Substitutions in a nanobody against a DUF1273 protein

The target is a DUF1273 domain-containing protein from Anaeromassilibacillus.

Target sequence: MRAGQKGHYKNCCFMGHRDAPDGLYPLLRKEVERHILQCGVNRFFVGTYGNFDRMAASVLGEIKARYPHIRFYQMLAYPPEQEWMELPPGCERAVYPKKLARVPEKAAIPVLNRMVVDASDYVIAYVYRVSNGAYQTWKYARLREQRGLLCINNLAEF

Starting nanobody: EVQLVESGGGLVQAGESLRLSCAASGSTEGIIFVGWYRQPPGKQREGVAAIMIYGWASYAESVKGRFAISKANAKNTVYLQMNSLRPEDTAVYYCKVRRGRRRYWGQGTQVTVSS

The predicted pose of the binder on its target:
């Protein structure tokens, strides 16, 4: 495997309930670090629509000081506000996939989540209850895992 | 449809503080962005501070360290705390929200800072 020369990346994304507790931060940091060291993850995709996503971005910004080779990107379901240039510390850039402009507004977040899962080798999750949005994306990711296409680490139990 | 009402503006002396409020009503479920903007006399409207629904606050360079944006989730209200005010902060202040791809503006509140 030749890293970097041909754009060969090991990608990880995050999937968690919007109300994930702040106390999860140390466990999330430990699991992000494990994925870097033991799984070779070097690229992360982070959402913007829940506290789990917020914590993930904060963890990545902090941990990038120790692992400067990692990159992470903020994934947007809606167009960014052009007047606001600030990203989470350490974030490479915000990404708004243009095909989402043709998707009905209510479906934009689920469609983005599926695109991100499709691009990922690993998922760090915090899903413990049935809910329409997070649970539907969770089920989709589980089907891909069953086919050997990605590996999920859920920090919670149903 | 979202309705926004700004309040808390007024006349203050340089060095004083003021807190602006933006109360949202109507179809407020799904708001993903709240920002404060200002229009100084004779100038274009400019961004002041913004917060995403679950995350990061951002500030214009001219107000960093002096202004703080916050929200009270239970009240559908966003605040702008303005400390160490200067005459150049004089402007009409507007709040803006985004719900999905749509943008809504308040009618504005006047802030005047005298020396």
């Amino acid at each position: 495997m030749r890293a970097g020369q041909k754009g060969h990346y090991k990608n990880c994304c995050f999937m968690g309930h919007r109300d994930a507790p702040d106390g999860l931060y140390p466990l999330l940091r430990k699991e992000v670090e494990r994925h870097i060291l033991q799984c070779g993850v070097n690229r992360f995709f982070v959402g913007t629509y829940g506290n789990f996503d917020r914590m993930a971005a904060s963890v990545l910004g902090e941990i990038k000081a120790r692992y400067p080779h990692i990159r992470f990107y903020q994934m947007l379901a809606y167009p960014p506000e052009q007047e606001w240039m600030e990203l989470p510390p350490g974030c490479e850039r915000a990404v708004y996939p243009k095909k989402l402009a043709r998707v009905p507004e209510k479906a934009a977040i689920p469609v983005l989540n599926r695109m991100v899962v499709d691009a990922s080798d690993y998922v760090i999750a915090y899903v413990y209850r049935v809910s329409n949005g997070a649970y539907q994306t969770w089920k989709y990711a589980r089907l891909r895992e069953q086919r050997g296409l990605l590996c999920i680490n859920n920090l919670a139990e149903f | 449809e979202v309705q926004l009402v700004e309040s808390g503006g007024g006349l203050v002396q340089a060095g004083e503080s003021l807190r602006l409020s933006c109360a949202a009503s109507g179809s407020t479920e799904g708001i993903i962005f709240v920002g404060w903007y200002r229009q100084p006399p004779g100038k274009q409207r400019e961004g002041v501070a913004a917060i995403m629904i679950y995350g990061w606050a951002s500030y214009a360079e001219s107000v960093k360290g002096r202004f703080a944006i916050s929200k009270a989730n239970a009240k559908n209200t966003v605040y702008l705390q303005m400390n160490s005010l200067r005459p150049e902060d004089t402007a009409v202040y507007y709040c803006k929200v985004r719900r999905g791809r749509r943008r809504y503006w308040g009618q504005g509140t006047q802030v005047t800072v005298s020396s």

Every structure and binding outcome here is computed, not measured.

Q: True or false: with I32→T + Y54→R + S58→N, the binder's predicted binding weakens.

A: True, and no reliable pose emerges. Originally, I32 in CDR1 rests against target Y49 and Y78. In CDR2, Y54 lies on target Y49 and G50, while S58 touches target W84 and hydrogen-bonds to E86. No single substitution can be blamed.

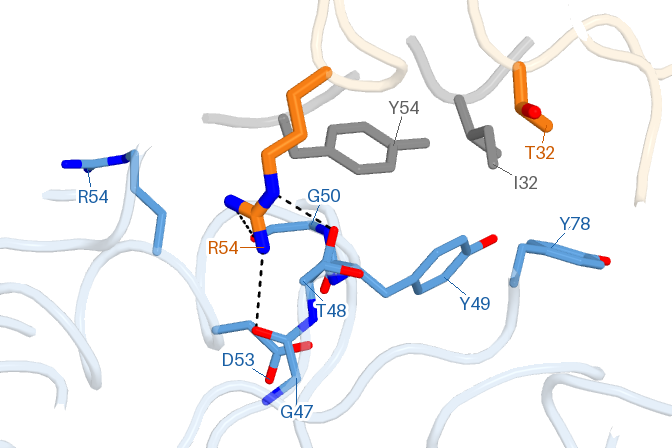
Y54→R and I32→T near target Y49, G50 and Y78, with old side chains gray, new ones orange and target residues blue. Dashes in these pictures mark polar contacts in a single prediction; the text goes by what most predictions agree on, which may be fewer bonds.

Q: Would Y54→L + G100→N hurt the binder's grip?

A: Yes, binding is predicted to weaken. Leucine replaces the ring on target Y49, and asparagine replaces a CDR3 glycine that grazes target Y78 and E105. Without a dependable pose, the cause stays unclear.

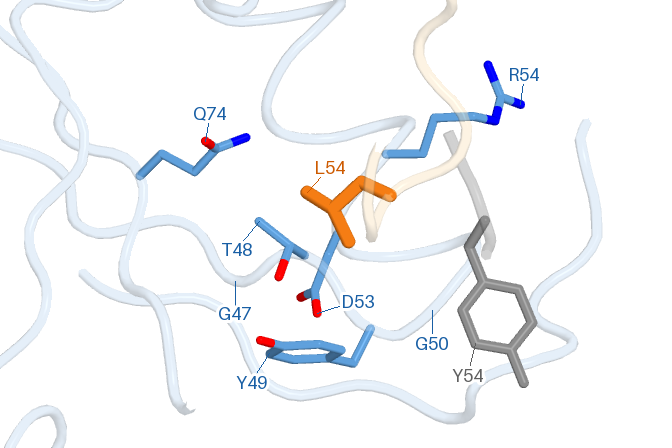
Y54→L, laid onto the earlier pose, near target T48, Y49 and G50.

Q: Does A57→V + R101→K leave affinity intact?

A: No, predicted affinity drops, and the placement becomes uncertain. Binder A57 in CDR2 only brushes target E86, but R101 in CDR3 contacts target P79 and E105 and hydrogen-bonds to the V103 backbone. Lysine keeps the charge with fewer hydrogen-bond donors, though either substitution could be responsible.

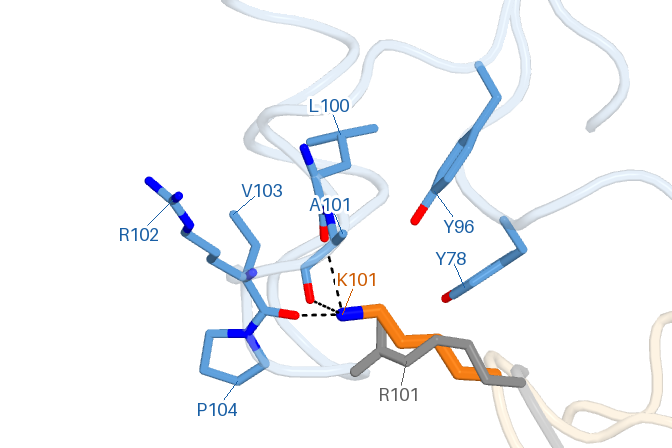
R101→K near target Y78, L100 and V103.

Q: True or false: R101→F weakens binding.

A: False; predicted binding is about the same. Phenylalanine loses the bond to target V103 but keeps the P79 contact and its backbone bond to E105, and adds Y78. The extra packing may offset the loss. The starting design stays.

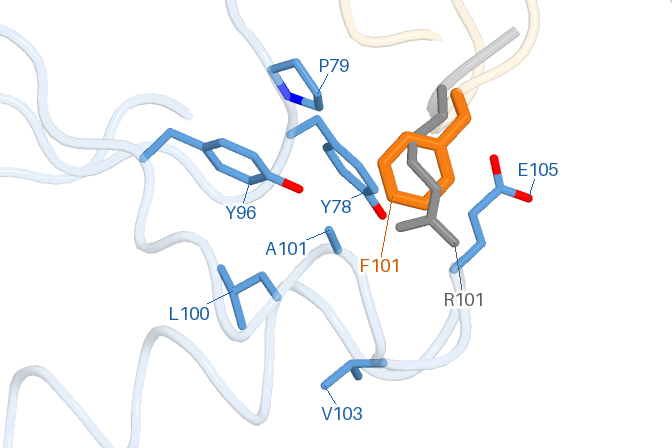
R101→F near target Y78, P79, V103 and E105.

Q: Would Y54→F loosen the binder's hold?

A: No, modelled binding holds steady. Without its hydroxyl, the ring moves from target Y49 and G50 to target T48 and R54. The hydroxyl seems dispensable, but the substitution is not kept.

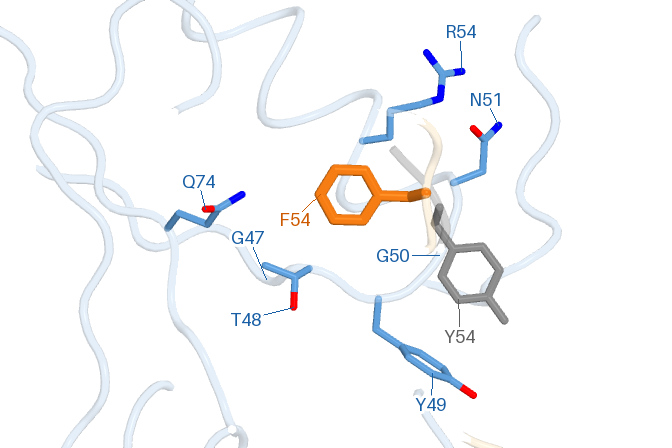
Y54→F near target T48, Y49, G50 and R54.

Q: Does G100→M preserve affinity?

A: Predicted affinity actually increases. Where glycine hardly reaches the target, methionine lies against Y78, E105 and K106. Its flexible, nonpolar chain probably covers the ring and the hydrocarbon stems of the charged residues. This becomes the best design so far.

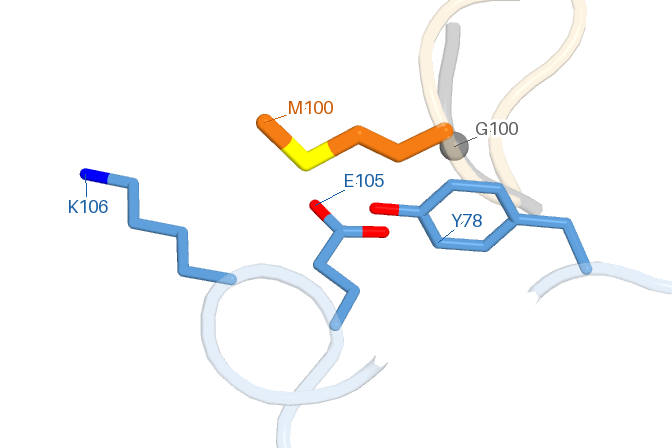
G100→M beside target Y78, E105 and K106.

Q: True or false: with W56→R, the binder binds less well than the best design so far.

A: False; it is expected to bind about as well. This CDR2 tryptophan sits on target P88, whereas arginine merely skims E86, L87 and P89. The contacts do not explain why that costs so little. Tryptophan stays.

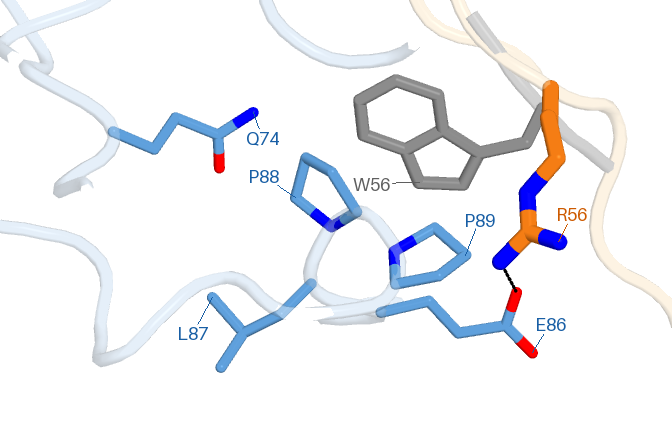
W56→R near target E86, L87, P88 and P89.

Q: Would Y54→L + W56→I + M100→G hurt binding?

A: Yes, predicted binding falls sharply, with no trustworthy pose. The mutant removes the binder's rings on target Y49 and P88, along with the methionine on Y78. Losing methionine probably contributes, but the effects cannot be separated.

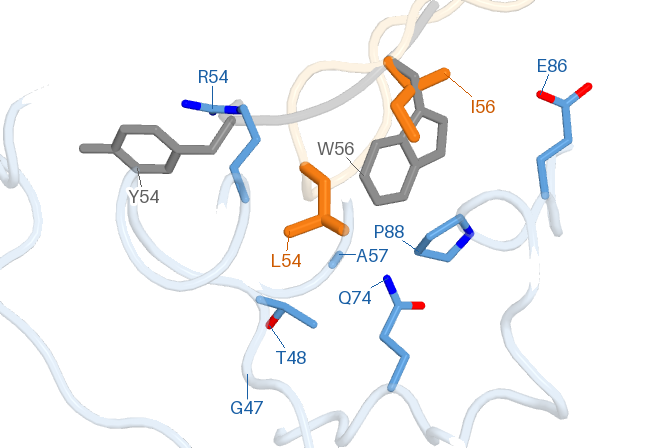
Y54→L and W56→I near target T48, R54 and P88.

Q: Does R98→Y + M100→L leave affinity intact?

A: No, computed affinity plunges and the pose is unresolved. Binder R98 in CDR3 forms a salt bridge with target E81 and a hydrogen bond to the P79 backbone. Tyrosine is bulky and uncharged, and leucine is branched and shorter than methionine, so either might fit poorly.

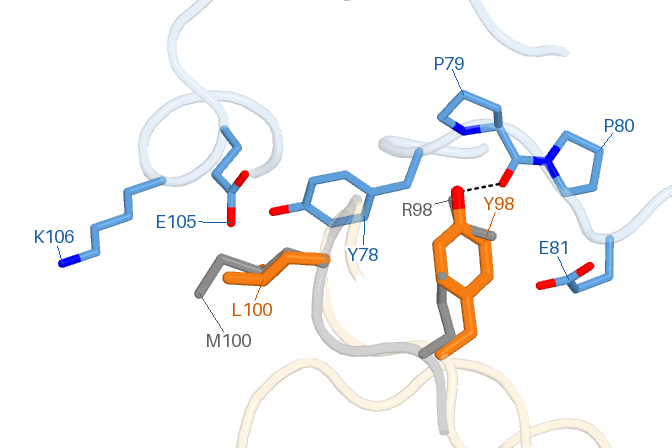
R98→Y and M100→L near target Y78, P79, E81 and E105.

Q: True or false: S58→P weakens binding.

A: True, the model has it binding less well. Proline still touches target W84 but loses serine's hydrogen bond to E86. Binder M52 gains W84, while I32 leaves target Y49. The missing bond or a constrained CDR2 backbone may be the reason.

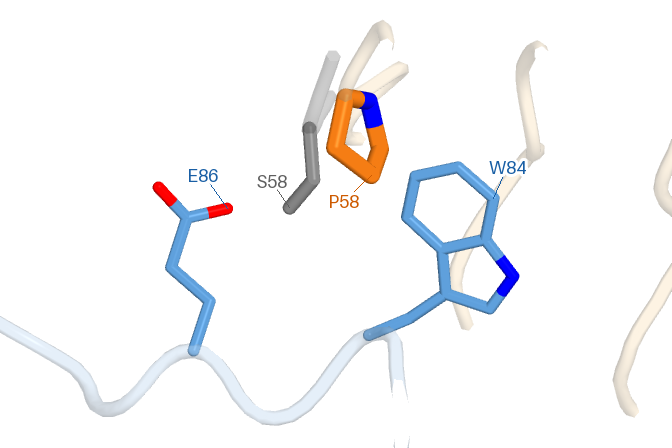
S58→P beside target W84 and E86.

Q: Would M100→V + R101→M + R102→I hurt the binder's grip?

A: Yes, it is predicted to weaken. Valine touches target Y78 and I109, and M101 takes over E105 and K106 but loses arginine's hydrogen bonds. Isoleucine gives up binder R102's salt bridge to E105 and finds no lasting partner.

The pose also shifts. Binder Y37, in the framework, trades hydrogen bonds to target E83 and W84 for one to Q82, and F33 in CDR1 leaves W84. This CDR3 stretch may help position the whole binder.

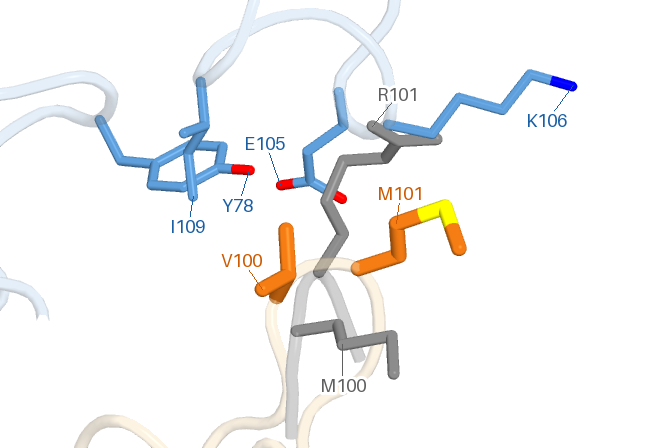
R101→M and M100→V near target Y78, E105, K106 and I109, with the old binder laid onto the new pose.

Q: Does A57→S maintain affinity?

A: Yes, predicted affinity is essentially unchanged. Serine, like alanine, only brushes target E86, so its hydroxyl apparently has little to do. Binder W56 and S58 add packing on target P89 and E86, respectively, but the substitution is not kept.

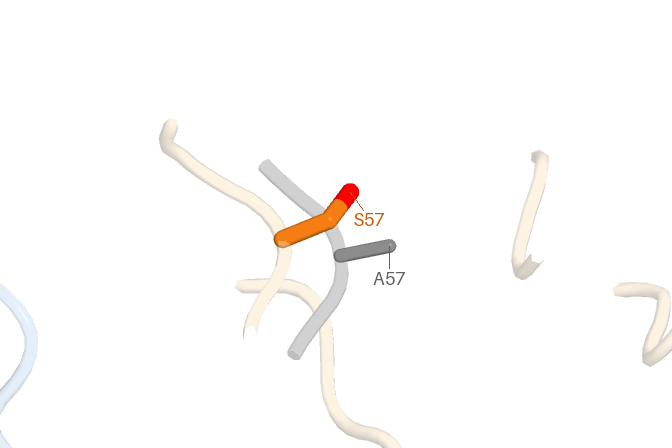
A57→S, with no target residue close enough to draw.

Q: True or false: with I32→H + I53→P + Y54→L, the binder binds less well.

A: False; predicted binding improves. Histidine keeps target Y78 but leaves Y49. In CDR2, proline reaches target T48 where isoleucine had no stable contact, and leucine settles against target T48, D53 and R54. Binder M52 gains target W84, although R98 loses its bond to P79 and R103 its salt bridge to E81.

Leucine also appeared in two weaker mutants, so its partners seem to matter, perhaps because proline shapes the loop. All three substitutions carry forward.

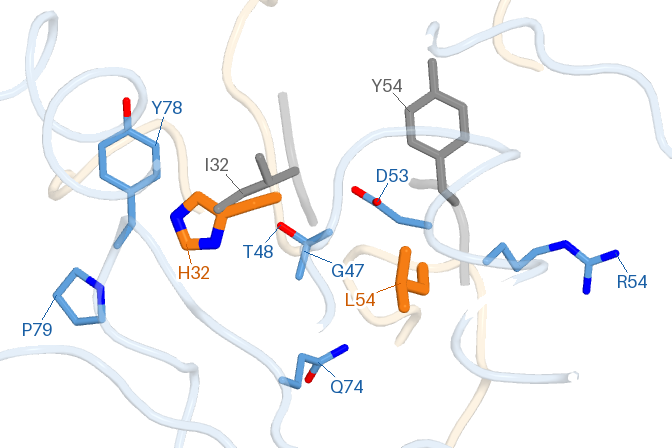
Y54→L and I32→H near target T48, D53, R54 and Y78.

Q: Would A57→L + R98→A hurt binding?

A: No, modelled binding strengthens. Leucine still only grazes target E86, and alanine surrenders the salt bridge to E81. However, binder R103 in CDR3 now lies against E81 and hydrogen-bonds to the P79 backbone, while Y37 packs against target W84. Shrinking residue 98 may make room for R103, though neither substitution is tested alone. Both are kept.

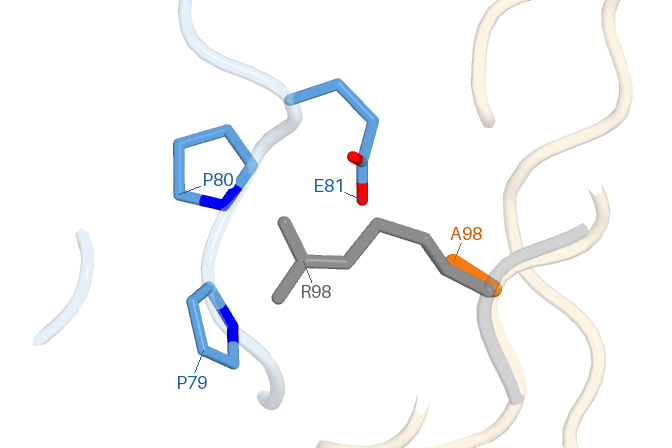
R98→A near target P79, P80 and E81.

Q: Does M100→G leave affinity intact?

A: No, predicted affinity drops. Methionine's packing on target Y78 and E105 dwindles to a glancing touch, which supports its value in this background too. Methionine stays.

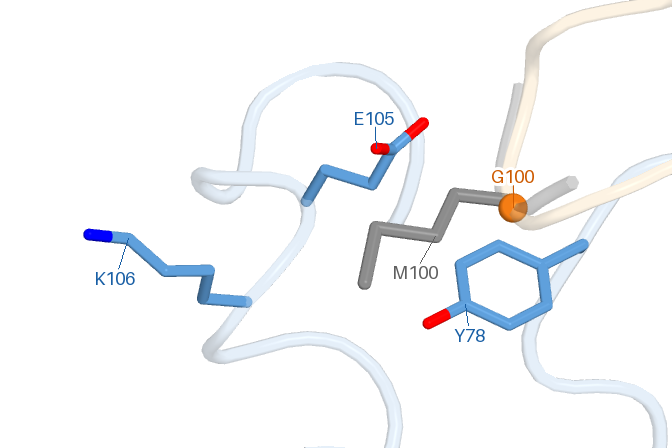
M100→G beside target Y78, E105 and K106.

The best design overall carries I32→H + I53→P + Y54→L + A57→L + R98→A + G100→M. It is predicted to bind far better than the start, with moderate confidence in the modelled interface.

Final nanobody: EVQLVESGGGLVQAGESLRLSCAASGSTEGIHFVGWYRQPPGKQREGVAAIMPLGWLSYAESVKGRFAISKANAKNTVYLQMNSLRPEDTAVYYCKVARMRRRYWGQGTQVTVSS

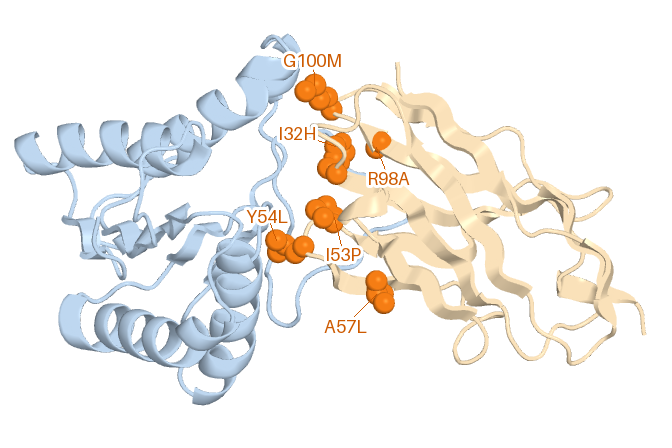
The final complex, with the target pale blue, the binder pale orange and substituted side chains as orange spheres.

The predictions favor surrounding target W84 with binder F33, Y37, A50, M52 and S58, and covering target Y78 with H32 and a long nonpolar side chain at 100. Methionine there has the clearest individual support. Binder P53 and L54 suit the patch around target T48, though their benefit appears only together with H32.

The target's acidic residues are best met with positive charge: binder K96 pairs with E81 and E83, R103 with E81, and R102 with E105. Binder position 98 can be small, 101 accepts arginine or phenylalanine, and 56 and 57 allow some variety. The predictions argue against glycine at 100, proline at 58, and replacing 100 to 102 together with valine, methionine and isoleucine.